# Nanobody variants against an actinomycete DUF4326 domain-containing protein

The target is a DUF4326 domain-containing protein from Actinomycetes.

Target sequence: MRTTVIDLHGRRDHPAYDPALNPNVIYIGRYQGWGAGRILLGHPLGNPFSVKRFGLYESLVKYADWLFSDAERVVLARSLRGKTLGCWCLDTRPACHGLIVAAVADDDLGRIAAVLELALEARP

Starting nanobody, the first baseline: QVQLQESGGGLVQAGGSLRLSCAASGSDFSRSIVGWYRQAPGKQREFVAISPPGGTIYAGSVKGRFTISRDNAKNTVYLQMNSLEPEDTAVYYCNVNRNGREYWGQGTQVTVSA

The predicted pose of the binder on its target:
């Protein structure tokens, strides 16, 4: 049972990928608000470390440390096993915090290092 | 082509300390992600600590007690283990990720007696 990550650009309103309509799709990002009452509530595992501020690699290193520093966050990540995690990151980036969450959910320890390596190799 | 040599394991009483070392031969450590994992009898292997370039990441169960460090000039990663508890008893494995390849050491036994 594999946890996956998808990019929601151009897909958010499609019923198969809409978290409001499909309970197996979990939005893993920060709060997003649009007009006409459309919102995505932020997930507790949303990345608090801005990629714009820190760069992708440093953001994900800080994120992984933050995730593992609290046992409740690890428990929450493991509860997402088998779900599809939605975020906005993979449109333009080779890695995101969702991939770290998916690795923890699947208890795939080597995948955490692989995700960080993708981010490291992508640094300008 | 990366060979890993672990050392520093042994028997220690609860509350004691040990320092593990892992030397890598023939490799450029500066861009590698290095770390320590452990496996106790009858349990799945678990993450302990990793050190990507410029950072450190710890499992919650060891944070504050264990410290990972690296010496890039010596291609060596260390794990300082303080305030050891019987539940820290395990085989500890060194791990290096580099250029899409993963390398493991043979493991070193750490036994913490009550």

The structures are computed, and every effect on binding is likewise a prediction, drawn from how a structure prediction model scores the interface; nothing here is measured.

## I33R/Y58R

This variant changes two binder residues. I33, in CDR1, packs against the target's A113, L116 and E117, while Y58, in CDR2, makes only marginal contact with D65 and F68. Our model suggests that I33R/Y58R severely hinders recognition of the target. Neither arginine settles into a reliable position. A likely reason is that I33R puts a charge where an apolar side chain had packed, though the pair does not separate the two effects. The baseline is unchanged.

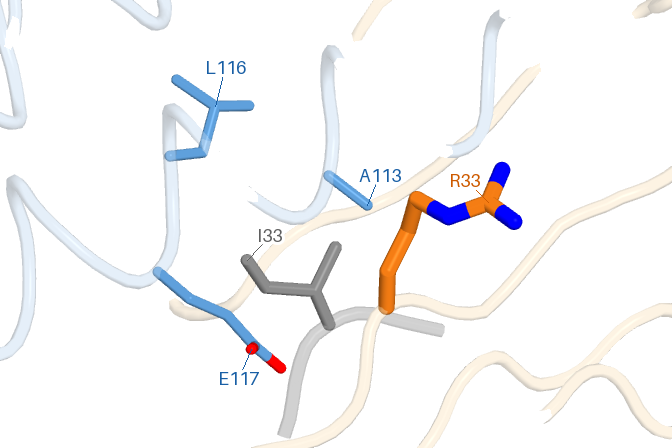
Close-up of I33R with the target's A113, L116 and E117; the old side chain is gray, the new one orange and the target's residues blue. Dashes in these pictures mark polar contacts in a single prediction; a bond that most other predictions lack is treated as absent in the text.

## P52N

P52 sits in CDR2 and packs on the target's Y57 and V61. After P52N, the predicted affinity for the target is much lower. The model finds no dependable placement for the asparagine. The replacement is polar, which probably suits the neighborhood of V61 less well than the apolar proline. P52 stays in the baseline.

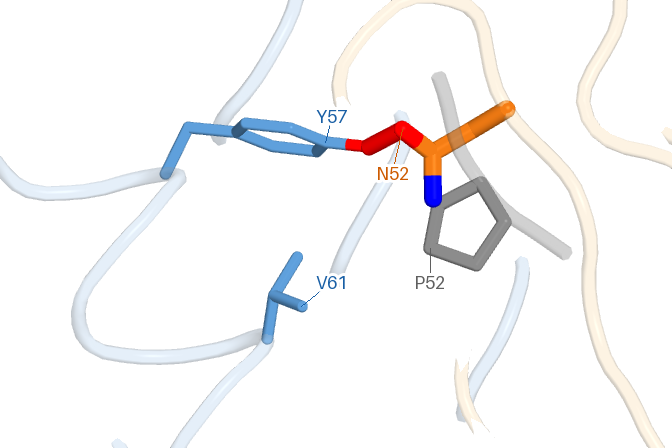
Close-up of P52N with the target's Y57 and V61.

## T56M/G100D

T56, in CDR2, lies at the edge of the interface near the target's D65. G100, in CDR3, contributes a hydrogen bond from its backbone to E117. Looking at T56M/G100D, the predicted binding verdict is neutral. M56 remains peripheral, D100 keeps the backbone bond, and the binder's Y37 gains a side-chain hydrogen bond to the backbone of the target's L109. The preserved contacts fit the lack of change, and neither replacement is carried forward.

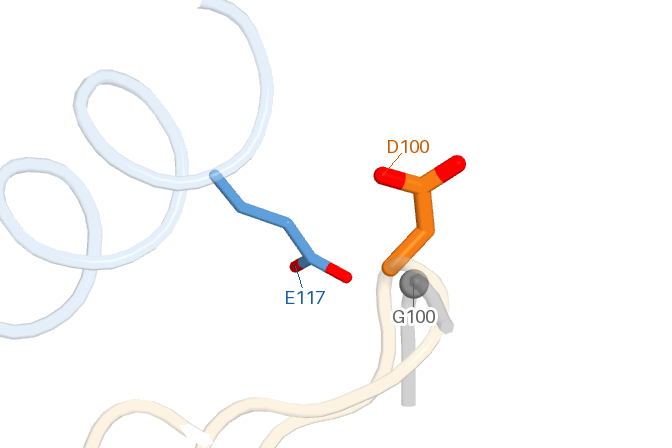
Close-up of G100D with the target's E117.

## R31G/G100D

R31, in CDR1, forms a salt bridge with the target's E121; G100 again supplies its backbone bond to E117. The R31G/G100D variant is predicted to bind less strongly. Neither new residue is placed with confidence. Glycine has no charge to offer E121, so loss of the salt bridge may contribute. G100D is also present in the neutral variant above, which points toward R31G without isolating it. The baseline keeps R31 and G100.

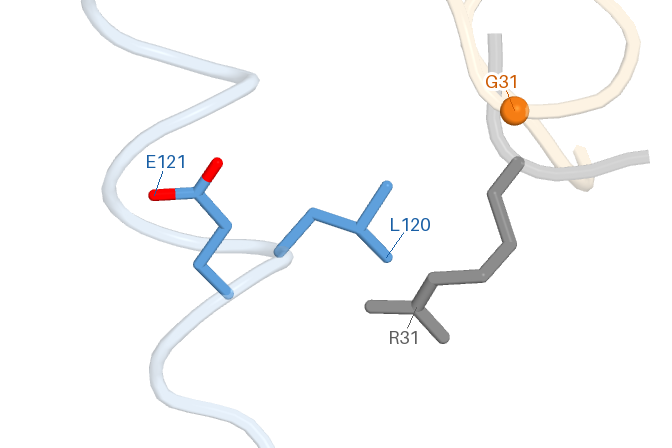
Close-up of R31G with the target's L120 and E121.

## P53I/I57N

Both positions are in CDR2. P53 makes a backbone hydrogen bond to the target's Y57 and packs on L120, while I57 packs on A64 and D65. As a result of P53I/I57N, predicted affinity decreases sharply. The model loses a trustworthy position for both residues. I57N exchanges an apolar side chain for a polar one, a plausible source of trouble, but this variant alone cannot assign the loss. Neither replacement is kept.

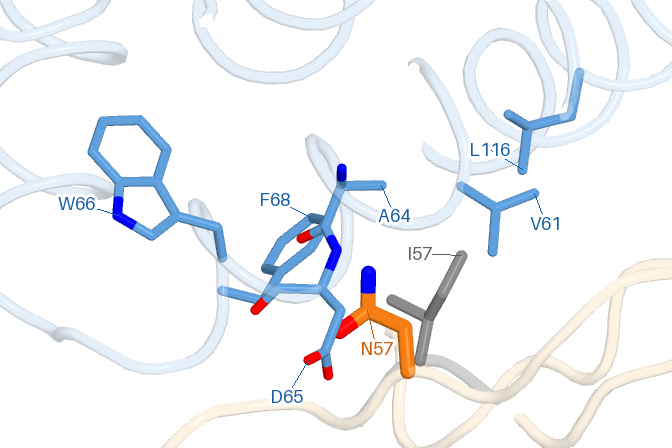
Close-up of I57N, laid onto the earlier design's pose, with the target's V61, A64, D65, W66, F68 and L116.

## P52Y

P52 is tested again, still packing on the target's Y57 and V61. The prediction for P52Y is a large loss in affinity. Tyrosine has no confident placement here. It is aromatic and much bulkier than proline, so size may be the difficulty at this position. The baseline retains P52.

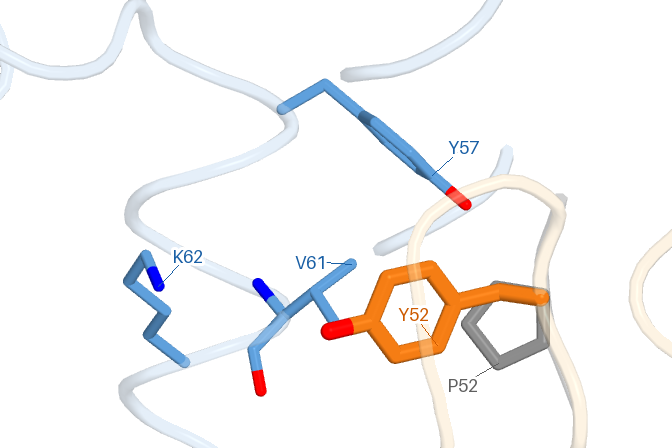
Close-up of P52Y, laid onto the earlier design's pose, with the target's Y57, V61 and K62.

## P53I/N97R

P53 holds its backbone bond to the target's Y57 and its packing on L120. N97, in CDR3, packs on A113. Our model suggests that P53I/N97R enhances recognition of the target. I53 preserves both of P53's contacts. R97 packs on A113 and A114 and adds a salt bridge with E117, whose negative charge suits arginine. Elsewhere, the binder's I50 gains packing on I112, while Y37 loses its packing on L109. The new salt bridge is a reasonable explanation, but the two replacements are not separated. Both enter the baseline.

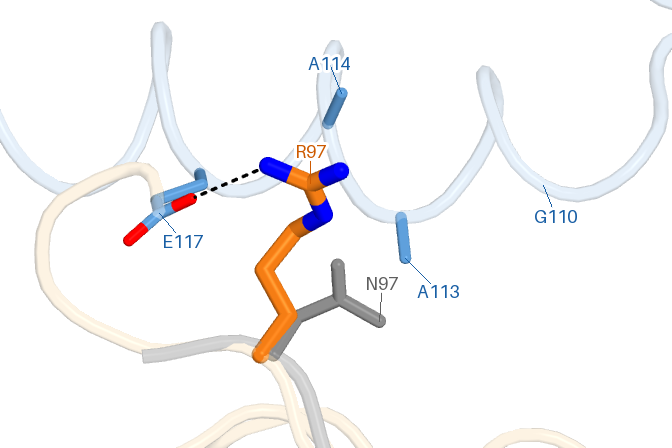
Close-up of N97R with the target's G110, A113, A114 and E117.

## P52E

In the new baseline, P52 packs on the target's V61. The P52E variant is predicted to bind far less strongly. The glutamate has no well-defined position in the model. Its negative charge is a poor match for apolar V61, which may account for the loss. P52 remains in place.

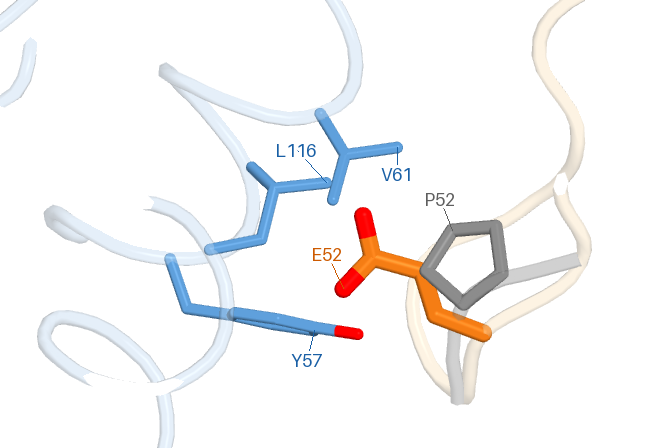
Close-up of P52E, laid onto the earlier design's pose, with the target's Y57, V61 and L116.

## I33N/Y58M

I33 now packs on the target's L116 and E117, and Y58 lies loosely beside F68. After I33N/Y58M, predicted affinity for the target is much lower. Neither replacement has a confident position. I33N introduces polarity where isoleucine packs on L116, a plausible weakness, although Y58M could also contribute. The baseline keeps both original residues.

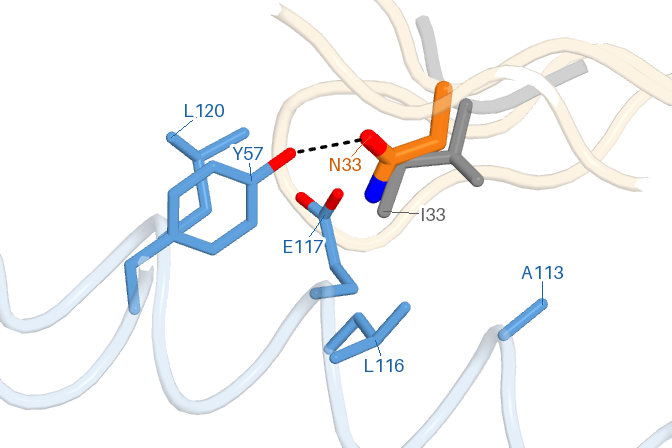
Close-up of I33N with the target's Y57, A113, L116, E117 and L120.

## N99K

N99, in CDR3, uses its backbone to hydrogen-bond with the target's E117. Looking at N99K, the predicted binding verdict is neutral. K99 keeps the same backbone bond, and no new side-chain contact appears. Because the modelled interaction does not depend on the side chain, little change is unsurprising. N99 stays in the baseline.

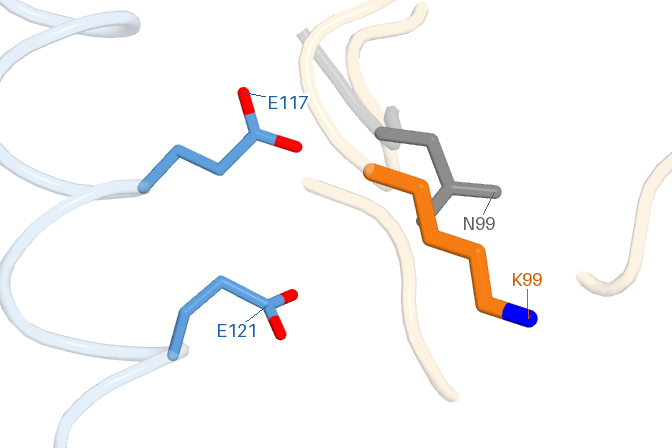
Close-up of N99K with the target's E117 and E121.

## R97V

R97 packs on the target's A113 and A114 and forms the salt bridge with E117. As a result of R97V, predicted affinity falls steeply. V97 still packs on A113, but it loses A114 and the salt bridge, and the binder's modelled pose shifts. Valine is uncharged and cannot replace arginine's pairing with E117, the likeliest reason for the loss. R97 is retained.

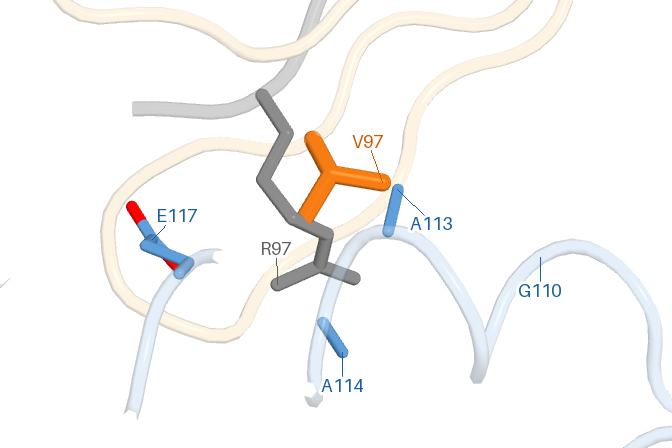
Close-up of R97V with the target's G110, A113, A114 and E117.

## I53T

I53 joins a backbone hydrogen bond to the target's Y57 with packing on L120. The I53T variant is predicted to bind less strongly. T53 keeps the backbone bond and gains a second hydrogen bond to Y57, but it no longer packs on L120; the binder's I50 also loses its packing on I112. Threonine is less hydrophobic than isoleucine, so the extra bond may not repay the lost apolar contact. I53 stays.

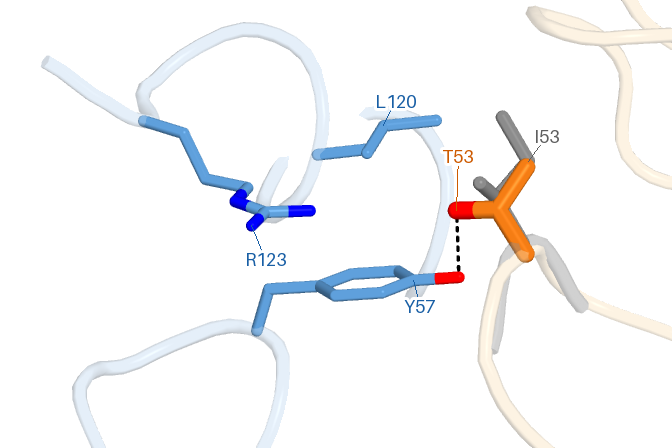
Close-up of I53T with the target's Y57, L120 and R123.

## R97F/E102T

R97 has the same alanine packing and salt bridge to the target's E117, whereas E102, also in CDR3, has no steady target contact. For R97F/E102T, the model predicts a large loss in affinity. Neither new residue is placed reliably. Phenylalanine lacks the charge needed to pair with E117, which probably matters, but E102T changes at the same time. Neither replacement joins the baseline.

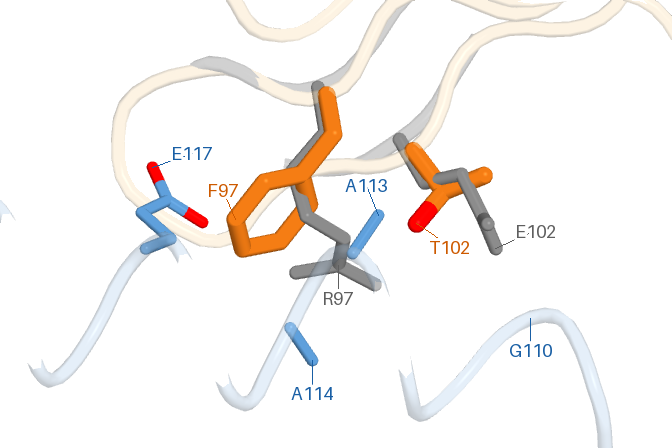
Close-up of R97F/E102T, laid onto the earlier design's pose, with the target's G110, A113, A114 and E117.

## I50Y

I50, in CDR2, packs on the target's I112. Our model suggests that I50Y hinders recognition of the target. Y50 nevertheless packs on I112 and A113, and its side chain hydrogen-bonds to the backbone of L109. These added contacts do not explain the weaker prediction. I50 remains in the baseline.

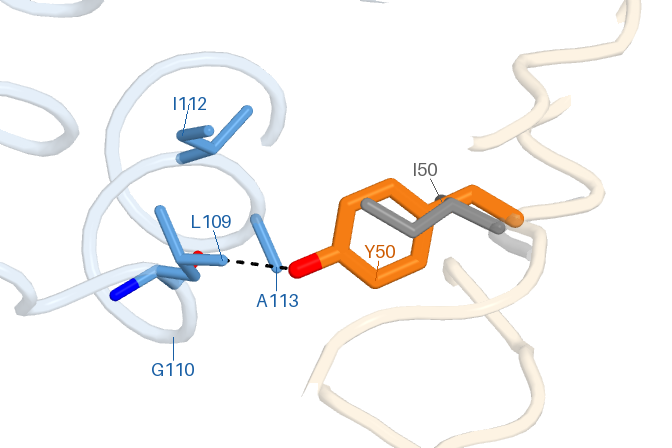
Close-up of I50Y with the target's L109, G110, I112 and A113.

## I50T/G100F

I50 packs on the target's I112, and G100 makes its backbone bond to E117. Looking at I50T/G100F, the predicted binding verdict is unfavorable. T50 has no steady target contact. F100 keeps the backbone bond and packs on E117, L118 and E121. The binder's P52 gains packing on L116, while F47 loses F68. Loss of apolar contact at position 50 may outweigh these gains, but the combination leaves the cause open. Neither change is kept.

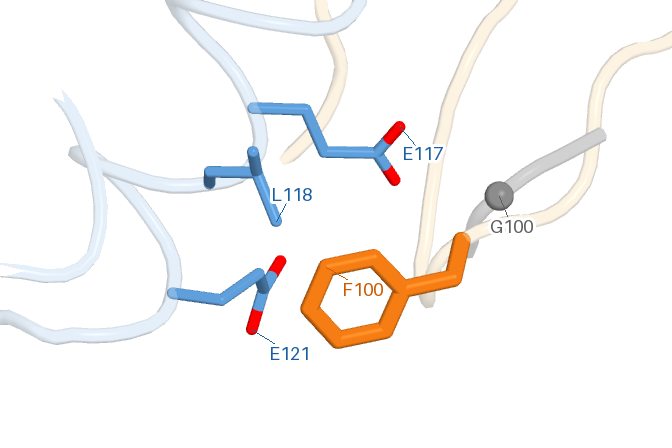
Close-up of G100F with the target's E117, L118 and E121.

## G100R

G100 offers the target's E117 only a backbone hydrogen bond. After G100R, predicted affinity for the target is higher. R100 retains that bond and forms a salt bridge with E121, although the binder's I50 loses its packing on I112. Arginine's positive charge suits the acidic E121, a likely source of the gain. R100 enters the baseline.

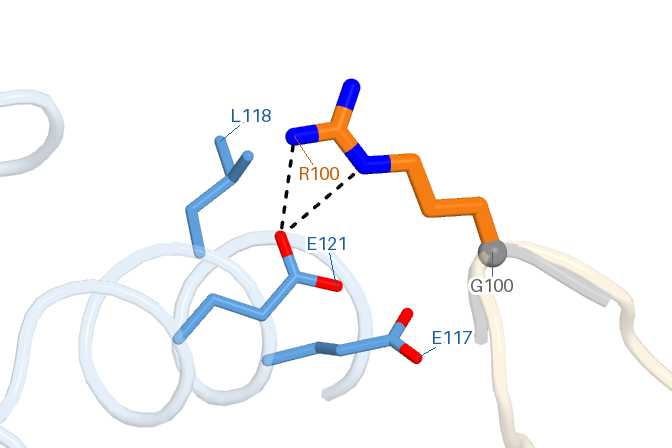
Close-up of G100R with the target's E117, L118 and E121.

## R97K

R97 packs on the target's A113, A114 and E117 and keeps its salt bridge with E117. The R97K variant is predicted to bind far less strongly. K97 packs on both alanines but forms no salt bridge. Elsewhere, the binder's Y37 gains packing on G110, I57 loses D65, and K63 loses a hydrogen bond to S69. Lysine is also positively charged, so charge alone appears insufficient here; the lost pairing with E117 is the likeliest factor. R97 stays.

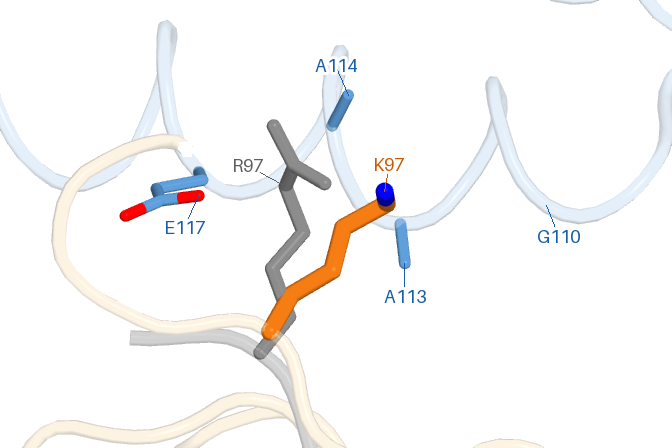
Close-up of R97K with the target's G110, A113, A114 and E117.

## P52A/T56Y

P52 packs on the target's V61, and T56 sits at the margin near D65. As a result of P52A/T56Y, predicted affinity increases. A52 still packs on V61, and Y56 lies near V61 and D65 without firm contact. The binder's I33 gains packing on A113, while K63 loses its hydrogen bond to S69. Alanine is small and apolar, compatible with V61, but the gain cannot be assigned to either replacement alone. Both enter the baseline.

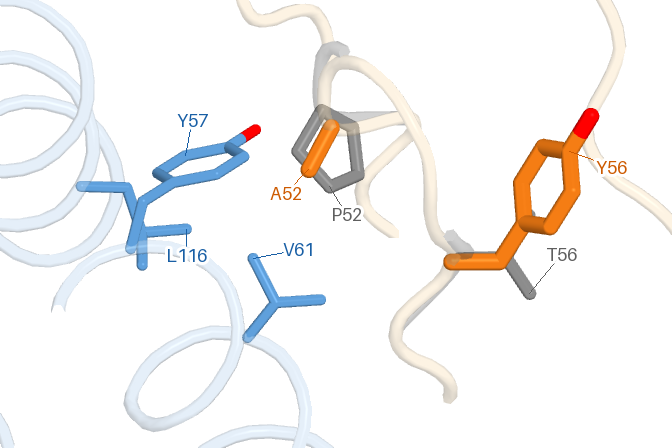
Close-up of P52A/T56Y with the target's Y57, V61 and L116.

## N95I/R98I

Both residues are in CDR3. N95 has no steady target contact, and R98 only grazes the target's E117. The prediction for N95I/R98I is a loss in affinity. I95 and I98 leave those direct contacts essentially unchanged. Elsewhere, the binder's Y37 gains G110, F47 gains L109 and R100 gains packing on E121, while Y58 loses a backbone hydrogen bond to D65. This mixed pattern does not settle the cause. The baseline keeps N95 and R98.

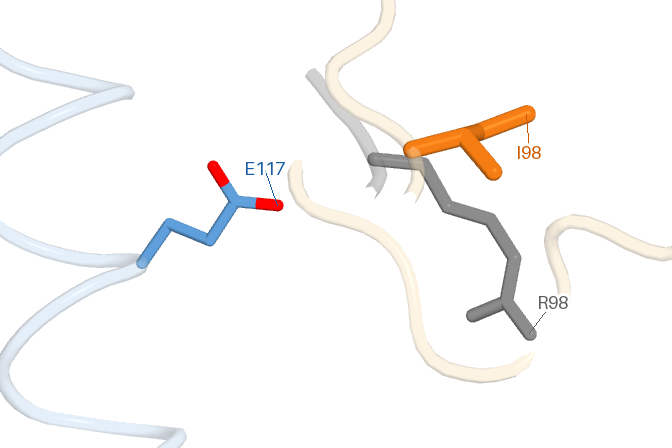
Close-up of R98I with the target's E117.

## Best design

The overall best design carries P52A, P53I, T56Y, N97R and G100R. It is predicted to bind far more strongly than the starting nanobody, with moderate confidence in the modelled interface.

Best nanobody sequence: QVQLQESGGGLVQAGGSLRLSCAASGSDFSRSIVGWYRQAPGKQREFVAISAIGGYIYAGSVKGRFTISRDNAKNTVYLQMNSLEPEDTAVYYCNVRRNRREYWGQGTQVTVSA

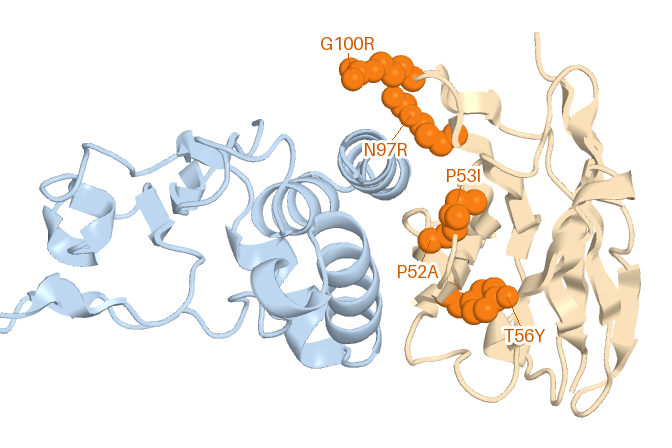
The whole final complex, with the target pale blue, the binder pale orange and the side chains that differ from the start shown as orange spheres.

## What this target wants from a binder

The predictions favor a binder that combines apolar packing with well-placed arginines. In CDR2, position 52 calls for a small apolar residue beside the target's V61: alanine is acceptable in the best design, while asparagine, tyrosine and glutamate are all strongly disfavored. Position 53 favors isoleucine over threonine, consistent with packing on L120. I33 in CDR1 and I57 in CDR2 also appear to need apolar side chains, though their polar replacements are tested only in combinations. I50 is best left alone, for reasons the contacts do not fully explain.

In CDR3, position 97 favors arginine, which packs on A113 and A114 and pairs with E117. Valine and even lysine fare much worse, so positive charge alone is not enough. Arginine at position 100 is also favored, consistent with its salt bridge to E121. Position 99 tolerates lysine, as its contact comes from the backbone.

The main things to avoid are polar, charged or bulky replacements at position 52, loss of R97, and polar substitutions where I33 and I57 pack. T56Y accompanies a predicted gain, but its own value remains unresolved.